# Side-chain requirements of an antibody Fv directed at ribosomal protein bS16

The target is small ribosomal subunit protein bS16, from the Terrabacteria group: MAVRIRLKRFGAKKQPSYRFVVADSREARNGKYIEALGYYNPMTEPATIVVDAEKTREWIKNGALPTESVRMLLVRAGIWDQVKGGRREGSPAKAAEMAAPNATATEAGRPPEA

The starting antibody Fv is: VH: EVQLQESGPSLVKPSQTLSLTCSVTGDTIIIGIWSWIRKFPGNKLEYMGYIDPDGDADYHPSLKSRISITRDTSKNQHYLQLSSVTTEDTATYYCANLGNSYWGEGTLVTVSA VL: DIVLTQSPATLSVTPGDSVSLSCRASQSLGNFLHWYQQKSHESPRLLIKYASTRASGIPSRFSGSGSGTDFTLSINSVETEDFGMYFCQQGKEALRTFGGGTKLEIK

Backbone model:
Amino acid sequence: MAVRIRLKRFGAKKQPSYRFVVADSREARNGKYIEALGYYNPMTEPATIVVDAEKTREWIKNGALPTESVRMLLVRAGIWDQVKGGRREGSPAKAAEMAAPNATATEAGRPPEA
Amino acid sequence: EVQLQESGPSLVKPSQTLSLTCSVTGDTIIIGIWSWIRKFPGNKLEYMGYIDPDGDADYHPSLKSRISITRDTSKNQHYLQLSSVTTEDTATYYCANLGNSYWGEGTLVTVSA
Amino acid sequence: DIVLTQSPATLSVTPGDSVSLSCRASQSLGNFLHWYQQKSHESPRLLIKYASTRASGIPSRFSGSGSGTDFTLSINSVETEDFGMYFCQQGKEALRTFGGGTKLEIK
Repeated sequence: MAVRIRLKRFGAKKQPSYRFVVADSREARNGKYIEALGYYNPMTEPATIVVDAEKTREWIKNGALPTESVRMLLVRAGIWDQVKGGRREGSPAKAAEMAAPNATATEAGRPPEA
Repeated sequence: EVQLQESGPSLVKPSQTLSLTCSVTGDTIIIGIWSWIRKFPGNKLEYMGYIDPDGDADYHPSLKSRISITRDTSKNQHYLQLSSVTTEDTATYYCANLGNSYWGEGTLVTVSA
Repeated sequence: DIVLTQSPATLSVTPGDSVSLSCRASQSLGNFLHWYQQKSHESPRLLIKYASTRASGIPSRFSGSGSGTDFTLSINSVETEDFGMYFCQQGKEALRTFGGGTKLEIK
């Protein structure tokens, strides 16, 4: 099971806005997600990018794969170098283990170890 | 430095399709809102439409039946197609990203028999 | 659709005069109204964002006010470089709209 960090559309048709979410790669783009990491509003001046860099680094460290759009937004926010360092330590299998649901989970997966 | 450059024909005949390309360097088009805006000879500006990060477009209602905005993320370009043009479509065409204050230099397109 | 109505269409002034340009919206924008300047042969330049915040590098003689449906751009002591077109633009929706413009010209 591959785990991705991707944008989930949150805004109305005429008001684009997005969440950064951790999701199983098999889930539909607007489907269920494990954890929200932040949000992106392209409509503001300048565009608003808010992301939890520590959580994002931990998911990437454990093998979560950001989409190209997410990577570029992290670059624009000035935190890509900080979070990308985890990629060399993680694996897709580890991220899938972190993302595995249990009977009591709701809309978010287990938080990564701090 | 970010640069937006419009390219395409400067003269188009009535009833043809106007096709323009916006080439973006220094930033990526896979994020942001990327727009086409035109200025008519009487100095009126018209926001024609945009393409969003999902690759979905939306258009000014008066143009909806004859406009298309698309992109090619591998070339970092977005495109305007305006079908069935008339002399009233003569304008300077700009590509823009208003949220980041990016504007192209504009290209004059004349529609004439 | 959000319609923006600018007045006057043309404003003839002498350098040193102070002027106000009006923009009225067909529905409430809150503060999501921006002002652009466009001089001949140039691309539009952002002057005021969010009704009242000057964009970077814009001289203090430019100011914006208003909220909701009624907005004003003020130029205190017009300079010769200020002549040109001024547009309001709503930023409330992704499908933006511009006003019809006000031409500021030398008397």

Binder residues carry the prefix H: (heavy chain) or L: (light chain) and are numbered sequentially along each chain. Unprefixed residues belong to the target. The site spans a helical face (Glu68, Ser69, Met72, Leu73, Arg76), strand residues (Leu7, Arg9, Tyr18, Tyr40) and loops that include Lys13 to Pro16, Arg29 and Pro42 to Pro46.

All structures and binding outcomes here are computed, and none is measured experimentally. Each trial modifies the best design so far, the incumbent, and is compared with it.

## Trial 1

Changing H:aspartate 54 to phenylalanine, H:aspartate 58 to glutamate and L:glutamate 93 to aspartate yields a predicted gain, and all are carried forward. H:Asp54 formed a salt bridge with Arg9 and a hydrogen bond with Tyr18. In a shifted pose, the phenyl ring lies against Leu7, Lys8, Arg9, Tyr18 and Arg29, while H:Asp52 and H:Asp56 take up those polar roles. L:Asp93 meets Lys14, and H:Glu58 makes no lasting contact. Covering nonpolar surface while neighbours satisfy the polar groups plausibly explains the gain.

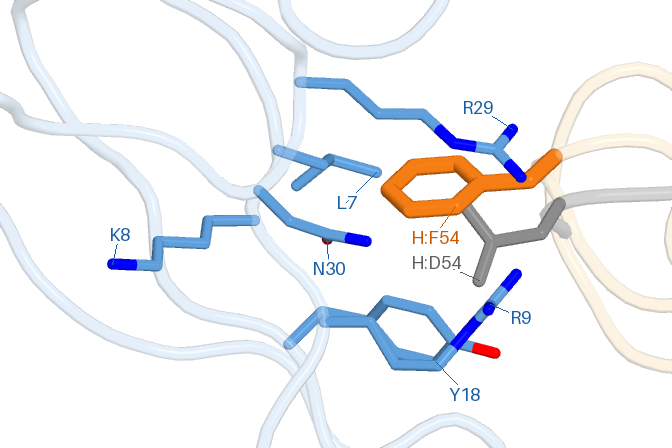
H:aspartate 54 to phenylalanine beside Leu7, Arg9, Tyr18 and Arg29, with the old side chain gray, the new one orange and target residues blue. The close-ups each come from a single predicted structure, whose polar contacts are dashed; the text follows the consensus of the predictions, so the two can differ.

## Trial 2

With H:glycine 99 to proline, H:serine 101 to asparagine, L:tyrosine 50 to leucine and L:alanine 94 to glycine, the modelled interface deteriorates sharply. The pose moves and H:Pro99 reaches Pro42 and Met43, while H:Asn101 stays unengaged. However, L:Leu50 cannot reproduce the tyrosine's hydrogen bond to the Glu45 backbone, and L:Gly94 lacks the methyl group that rested on Pro16 and Met43. Either loss could contribute.

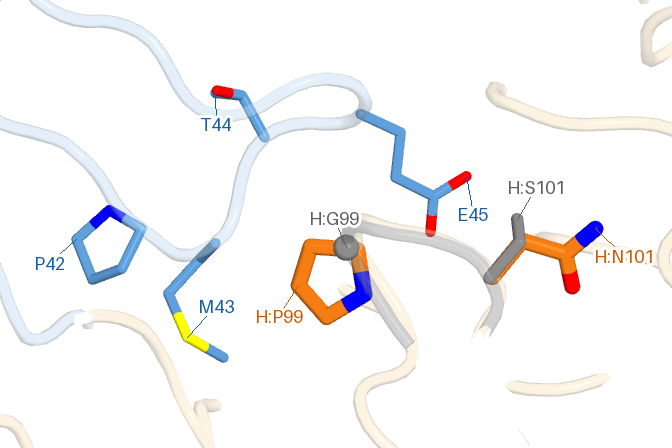
H:glycine 99 to proline and H:serine 101 to asparagine, shown with Pro42 to Glu45.

## Trial 3

A large predicted loss follows H:isoleucine 31 to glutamate, H:glycine 32 to asparagine, H:tyrosine 50 to tryptophan and H:phenylalanine 54 to glutamine. H:Glu31 abandons Ser69, Met72 and Leu73, and the backbone hydrogen bond from H:32 to Tyr40 disappears. In the altered pose, H:Trp50 meets Tyr33 instead of Met43, and H:Gln54 trades the ring's broad packing for Phe10 and the Arg9 backbone. Polar groups at H:31 and H:54 probably suit their nonpolar surroundings poorly.

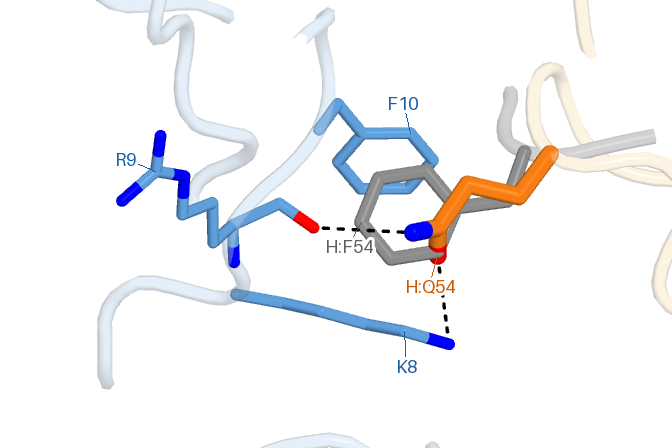
H:phenylalanine 54 to glutamine near Lys8, Arg9 and Phe10, with the old binder superposed on the new pose.

## Trial 4

Replacing H:leucine 98 with phenylalanine, H:glycine 99 with tyrosine, L:phenylalanine 32 with valine and L:tyrosine 50 with methionine is predicted to be strongly deleterious. The new rings cover Pro16 and Pro42 to Glu45, but the binder shifts. L:Arg96 loses its hydrogen bond to the Met43 backbone, and L:Met50 leaves Glu45. L:32 is out of contact before and after. Added bulk apparently fails to compensate for the lost backbone bonds.

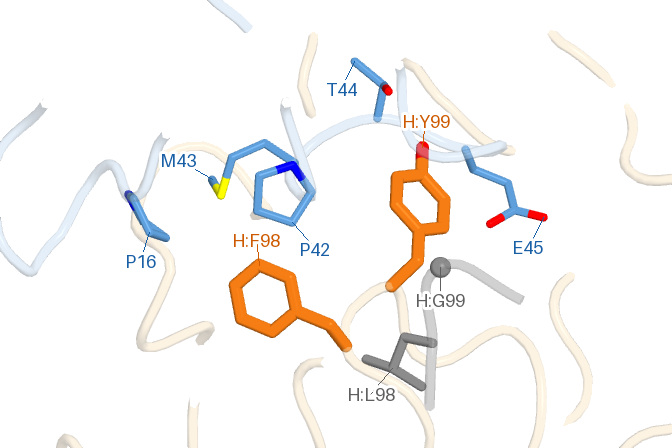
H:glycine 99 to tyrosine and H:leucine 98 to phenylalanine, with Pro16 and Pro42 to Glu45.

## Trial 5

The modelled interface improves with H:isoleucine 33 to leucine, H:proline 53 to valine and L:glycine 91 to alanine, giving a new incumbent. H:Val53 adds Leu7 to the proline's contact with Tyr18. H:Leu33 keeps Pro42 but releases Met43, which L:Ala91 only grazes. As the pose adjusts, H:Ile31 reaches Arg76, H:Ser101 hydrogen-bonds to Glu45, and H:Asp52 loses its salt bridge with Arg9. Fuller hydrophobic coverage of the strands may help, although no replacement is tested alone.

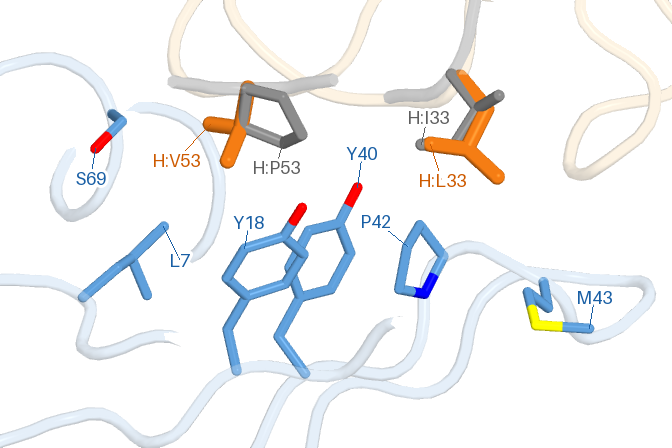
H:proline 53 to valine and H:isoleucine 33 to leucine, with Leu7, Tyr18, Pro42 and Met43.

## Trial 6

Together, H:aspartate 27 to tyrosine, H:isoleucine 31 to methionine, H:phenylalanine 54 to glutamate and L:tyrosine 50 to lysine produce a large predicted loss. H:Tyr27 touches Arg76 but cannot pair with its charge, and H:Met31 gives up Ser69 and Met72. H:Glu54 hydrogen-bonds to Ser69 while leaving Tyr18 and Arg29. Both L:50 and L:Lys49 lose their bonds to the Glu45 backbone. The damage is too widespread to assign to one position.

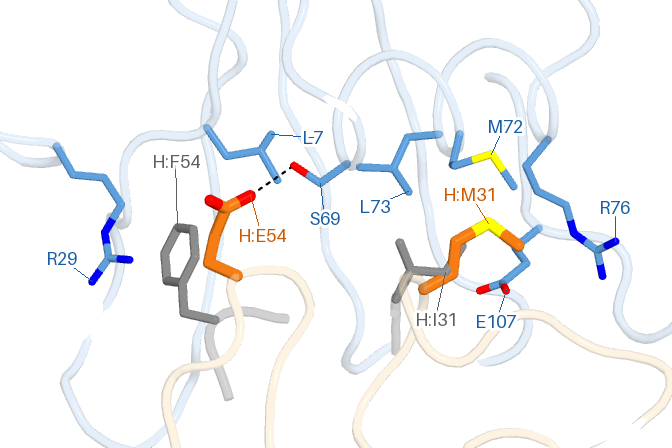
H:isoleucine 31 to methionine and H:phenylalanine 54 to glutamate, with Leu7, Arg29, Ser69, Met72, Leu73 and Arg76.

## Trial 7

The combination of H:valine 53 to threonine, H:leucine 98 to asparagine, H:serine 101 to lysine and L:tyrosine 50 to glutamate is predicted to be deleterious. Threonine resembles valine in shape but exchanges a methyl for a hydroxyl, and the Leu7 contact vanishes. Neither H:Lys101 nor L:Glu50 preserves its predecessor's hydrogen bond to Glu45. A bond from H:Asn98 to the Pro42 backbone and renewed salt bridges to Arg9 seem insufficient compensation.

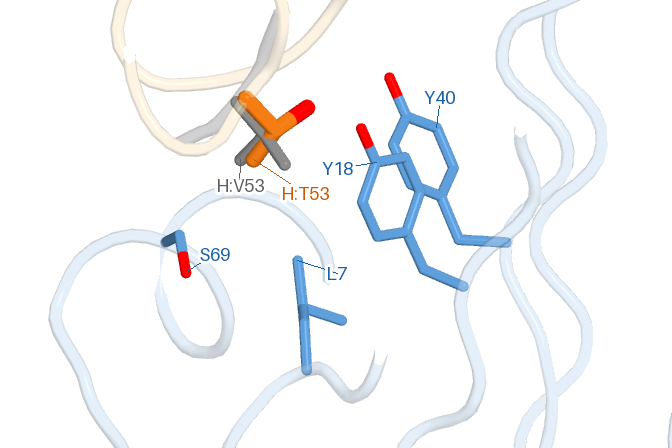
H:valine 53 to threonine beside Leu7, Tyr18, Tyr40 and Ser69.

## Trial 8

A predicted loss accompanies H:asparagine 100 to lysine, L:histidine 34 to glutamate and L:arginine 96 to phenylalanine. L:Phe96 rests against Met43 but has no side-chain donor for the backbone bond that arginine made. H:Lys100 merely brushes Glu45, so no charge pair results. L:Glu34 loses the histidine's faint contact with Glu45, possibly through repulsion between like charges.

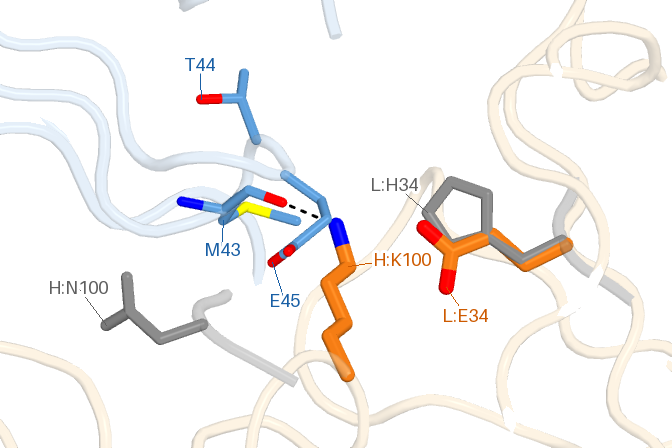
H:asparagine 100 to lysine and L:histidine 34 to glutamate near Met43 to Glu45, with the old binder superposed on the new pose.

## Trial 9

When H:tyrosine 50 becomes leucine, L:tyrosine 50 becomes proline and L:arginine 96 becomes lysine, the modelled interface deteriorates. H:50 had only marginal contact to lose, whereas the light-chain replacements remove the hydrogen bonds to the Glu45 and Met43 backbones, even as L:Lys49 gains a salt bridge with Glu45. Since lysine retains the charge at L:96, the reach and geometry of arginine's guanidinium group may be what matters.

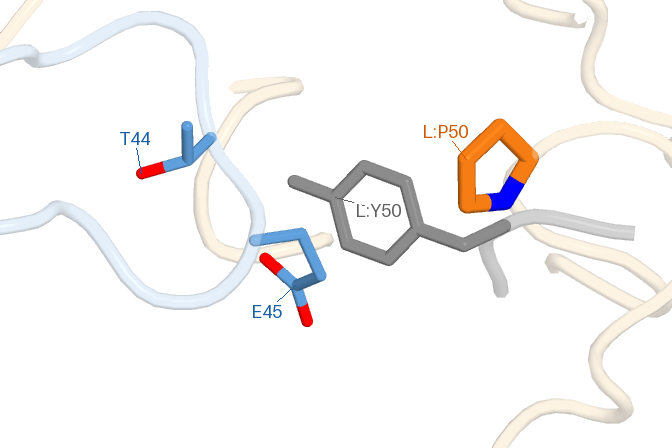
L:tyrosine 50 to proline beside Thr44 and Glu45.

## Trial 10

Changing H:isoleucine 30 to leucine, H:valine 53 to asparagine, H:leucine 98 to isoleucine and L:lysine 92 to threonine gives a predicted loss. H:Leu30 keeps Glu68 but loses Ser69, and H:Asn53, like threonine earlier, keeps Tyr18 but loses Leu7. H:Ile98 remains peripheral, and L:Thr92 preserves the main-chain bond to Gln15. Thinner heavy-chain packing is a likely cause, though the salt bridge from H:Asp56 to Arg29 also goes.

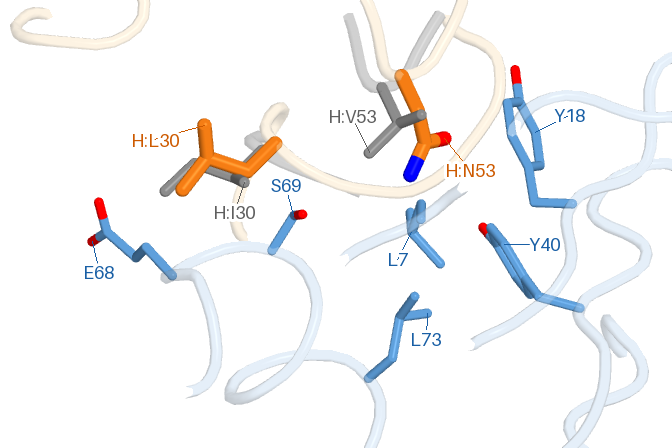
H:valine 53 to asparagine and H:isoleucine 30 to leucine, with Leu7, Tyr18, Glu68 and Ser69.

## Trial 11

Introducing H:aspartate 52 to tryptophan, H:serine 101 to histidine and L:arginine 96 to phenylalanine is predicted to be markedly deleterious. Each exchanges a hydrogen bond for ring packing: H:Trp52 on Tyr18 (and also Pro16), H:His101 on Glu45, and L:Phe96 on Met43. L:Lys49 also releases the Glu45 backbone. New bonds appear elsewhere, but the original polar partners seem to fit better.

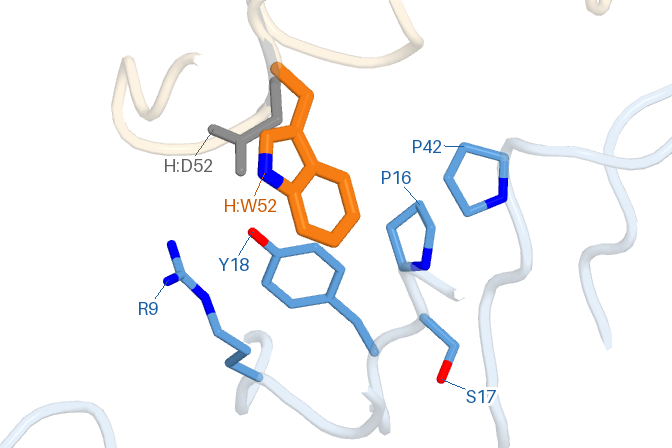
H:aspartate 52 to tryptophan among Arg9, Pro16, Tyr18 and Pro42.

## Trial 12

The predicted loss is large for H:leucine 33 to phenylalanine, L:tyrosine 50 to valine and L:alanine 94 to tryptophan. H:Phe33 extends from Pro42 to Pro16 and Met43. L:Trp94, however, only lies against Lys14, forfeiting alanine's main-chain bond to that residue and its fit against Pro16 and Met43. This suggests limited room at L:94. With L:Val50, the Glu45 backbone again loses both light-chain partners.

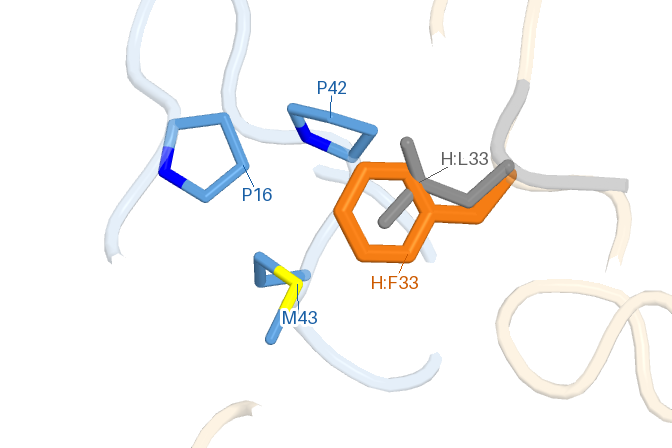
H:leucine 33 to phenylalanine against Pro16, Pro42 and Met43.

## Trial 13

With H:threonine 28 to tryptophan, H:isoleucine 31 to tyrosine, H:leucine 33 to arginine and L:arginine 96 to threonine, the modelled interface deteriorates severely. H:Trp28 keeps Met72 and adds Pro101, while H:Tyr31 hydrogen-bonds to Arg76 but leaves Ser69. H:Arg33 scarcely reaches Pro42, and the short L:Thr96 loses the Met43 backbone. The weakened hold on this loop may outweigh the additions, although the contacts do not clearly explain so large a decline.

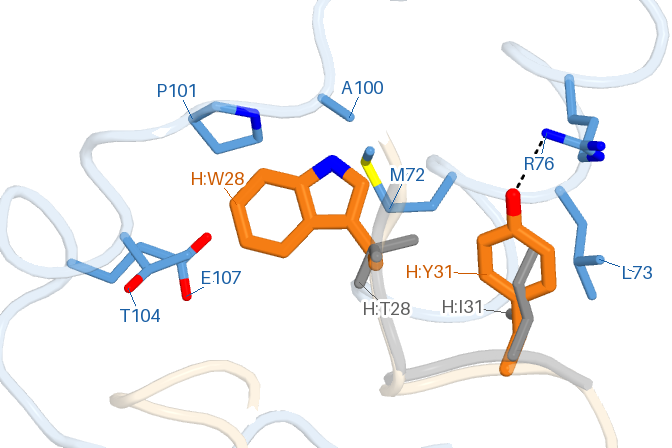
H:isoleucine 31 to tyrosine and H:threonine 28 to tryptophan near Met72, Leu73, Arg76 and Pro101, with the old binder superposed on the new pose.

## Trial 14

The set of H:glycine 32 to aspartate, H:aspartate 56 to asparagine, L:phenylalanine 32 to lysine and L:alanine 55 to glutamate is predicted to be beneficial, and this design becomes the incumbent. H:Asp32 retains the backbone bond to Tyr40 and adds a salt bridge with Arg76, a pairing unavailable to the neutral asparagine of trial 3. Glu45 loses H:Ser101 but gains a hydrogen bond from L:His34 and a salt bridge from L:Arg96. These charge pairs plausibly offset the salt bridge to Arg29 that H:Asn56 gives up. Neither light-chain replacement engages the target, so any contribution from them is unexplained.

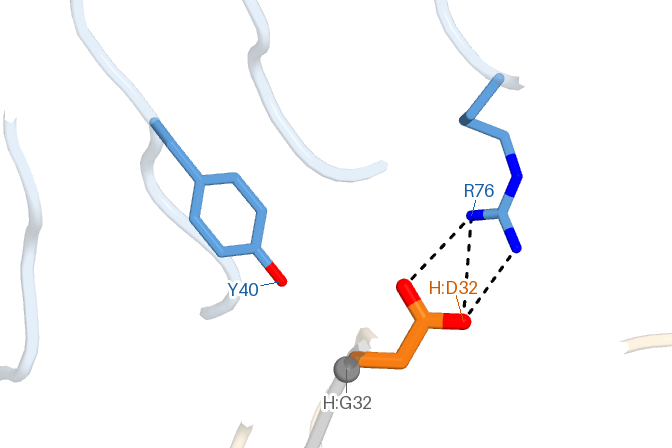
H:glycine 32 to aspartate with Tyr40 and Arg76.

## Trial 15

A large predicted loss results from H:isoleucine 30 to glutamine, H:phenylalanine 54 to glutamate and H:glutamate 58 to serine. H:Gln30 largely withdraws from Glu68, Ser69 and Met72, and neighbouring contacts fail, including the salt bridge from H:Asp27 to Arg76. H:Glu54 pairs with Arg29 but leaves Tyr18, while H:Ser58 sheds only a marginal contact with Lys13. Charge pairing again appears a poor substitute for nonpolar packing here.

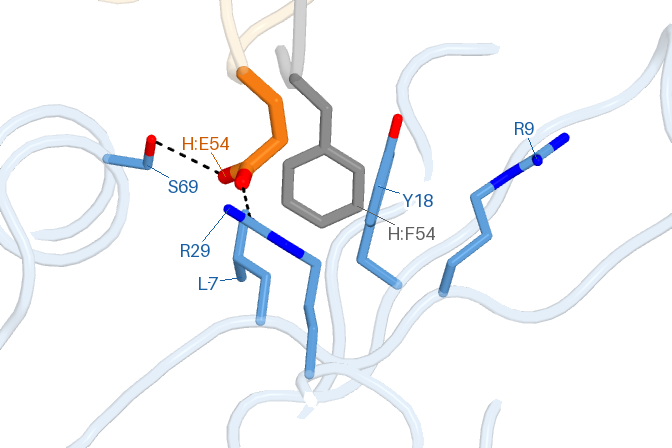
H:phenylalanine 54 to glutamate among Leu7, Arg9, Tyr18, Arg29 and Ser69.

## What the predictions favor

The best design comes from trial 14 and includes the replacements of trials 1 and 5. Its interface is confidently modelled, and its predicted gain over the start is large.

Its sequence is: VH: EVQLQESGPSLVKPSQTLSLTCSVTGDTIIIDLWSWIRKFPGNKLEYMGYIDVFGNAEYHPSLKSRISITRDTSKNQHYLQLSSVTTEDTATYYCANLGNSYWGEGTLVTVSA VL: DIVLTQSPATLSVTPGDSVSLSCRASQSLGNKLHWYQQKSHESPRLLIKYASTRESGIPSRFSGSGSGTDFTLSINSVETEDFGMYFCQQAKDALRTFGGGTKLEIK

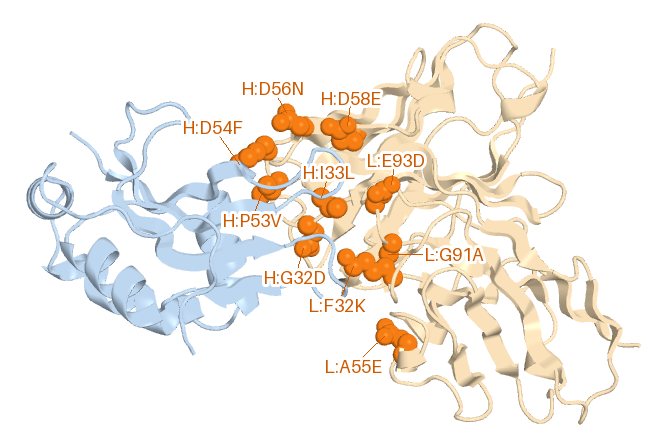
The final complex, with the target pale blue, the binder pale orange and side chains that differ from the start as orange spheres.

Because replacements were always combined, these preferences are inferences. On the helix, the predictions favor isoleucines at H:30 and H:31 over Ser69, Met72 and their neighbours, with aspartates at H:27 and H:32 pairing with Arg76. On the strands, they favor nonpolar H:Val53 and aromatic H:Phe54 against Leu7 and Tyr18, with H:Asp52 hydrogen-bonding to Tyr18. The loops suit H:Leu33 on Pro42, a small L:Ala94 beside Pro16 and Met43, and well-placed donors: L:Tyr50 and L:Lys49 for the Glu45 backbone, L:His34 for Glu45, and L:Arg96 for both the Met43 backbone and the Glu45 carboxylate.

The predictions disfavor polar residues at H:30, H:31, H:53 and H:54, bulky rings at H:52 and L:94, and replacement of L:Tyr50 or L:Arg96. Salt bridges to Arg9 appear dispensable and should not be pursued at the expense of this packing or these backbone hydrogen bonds.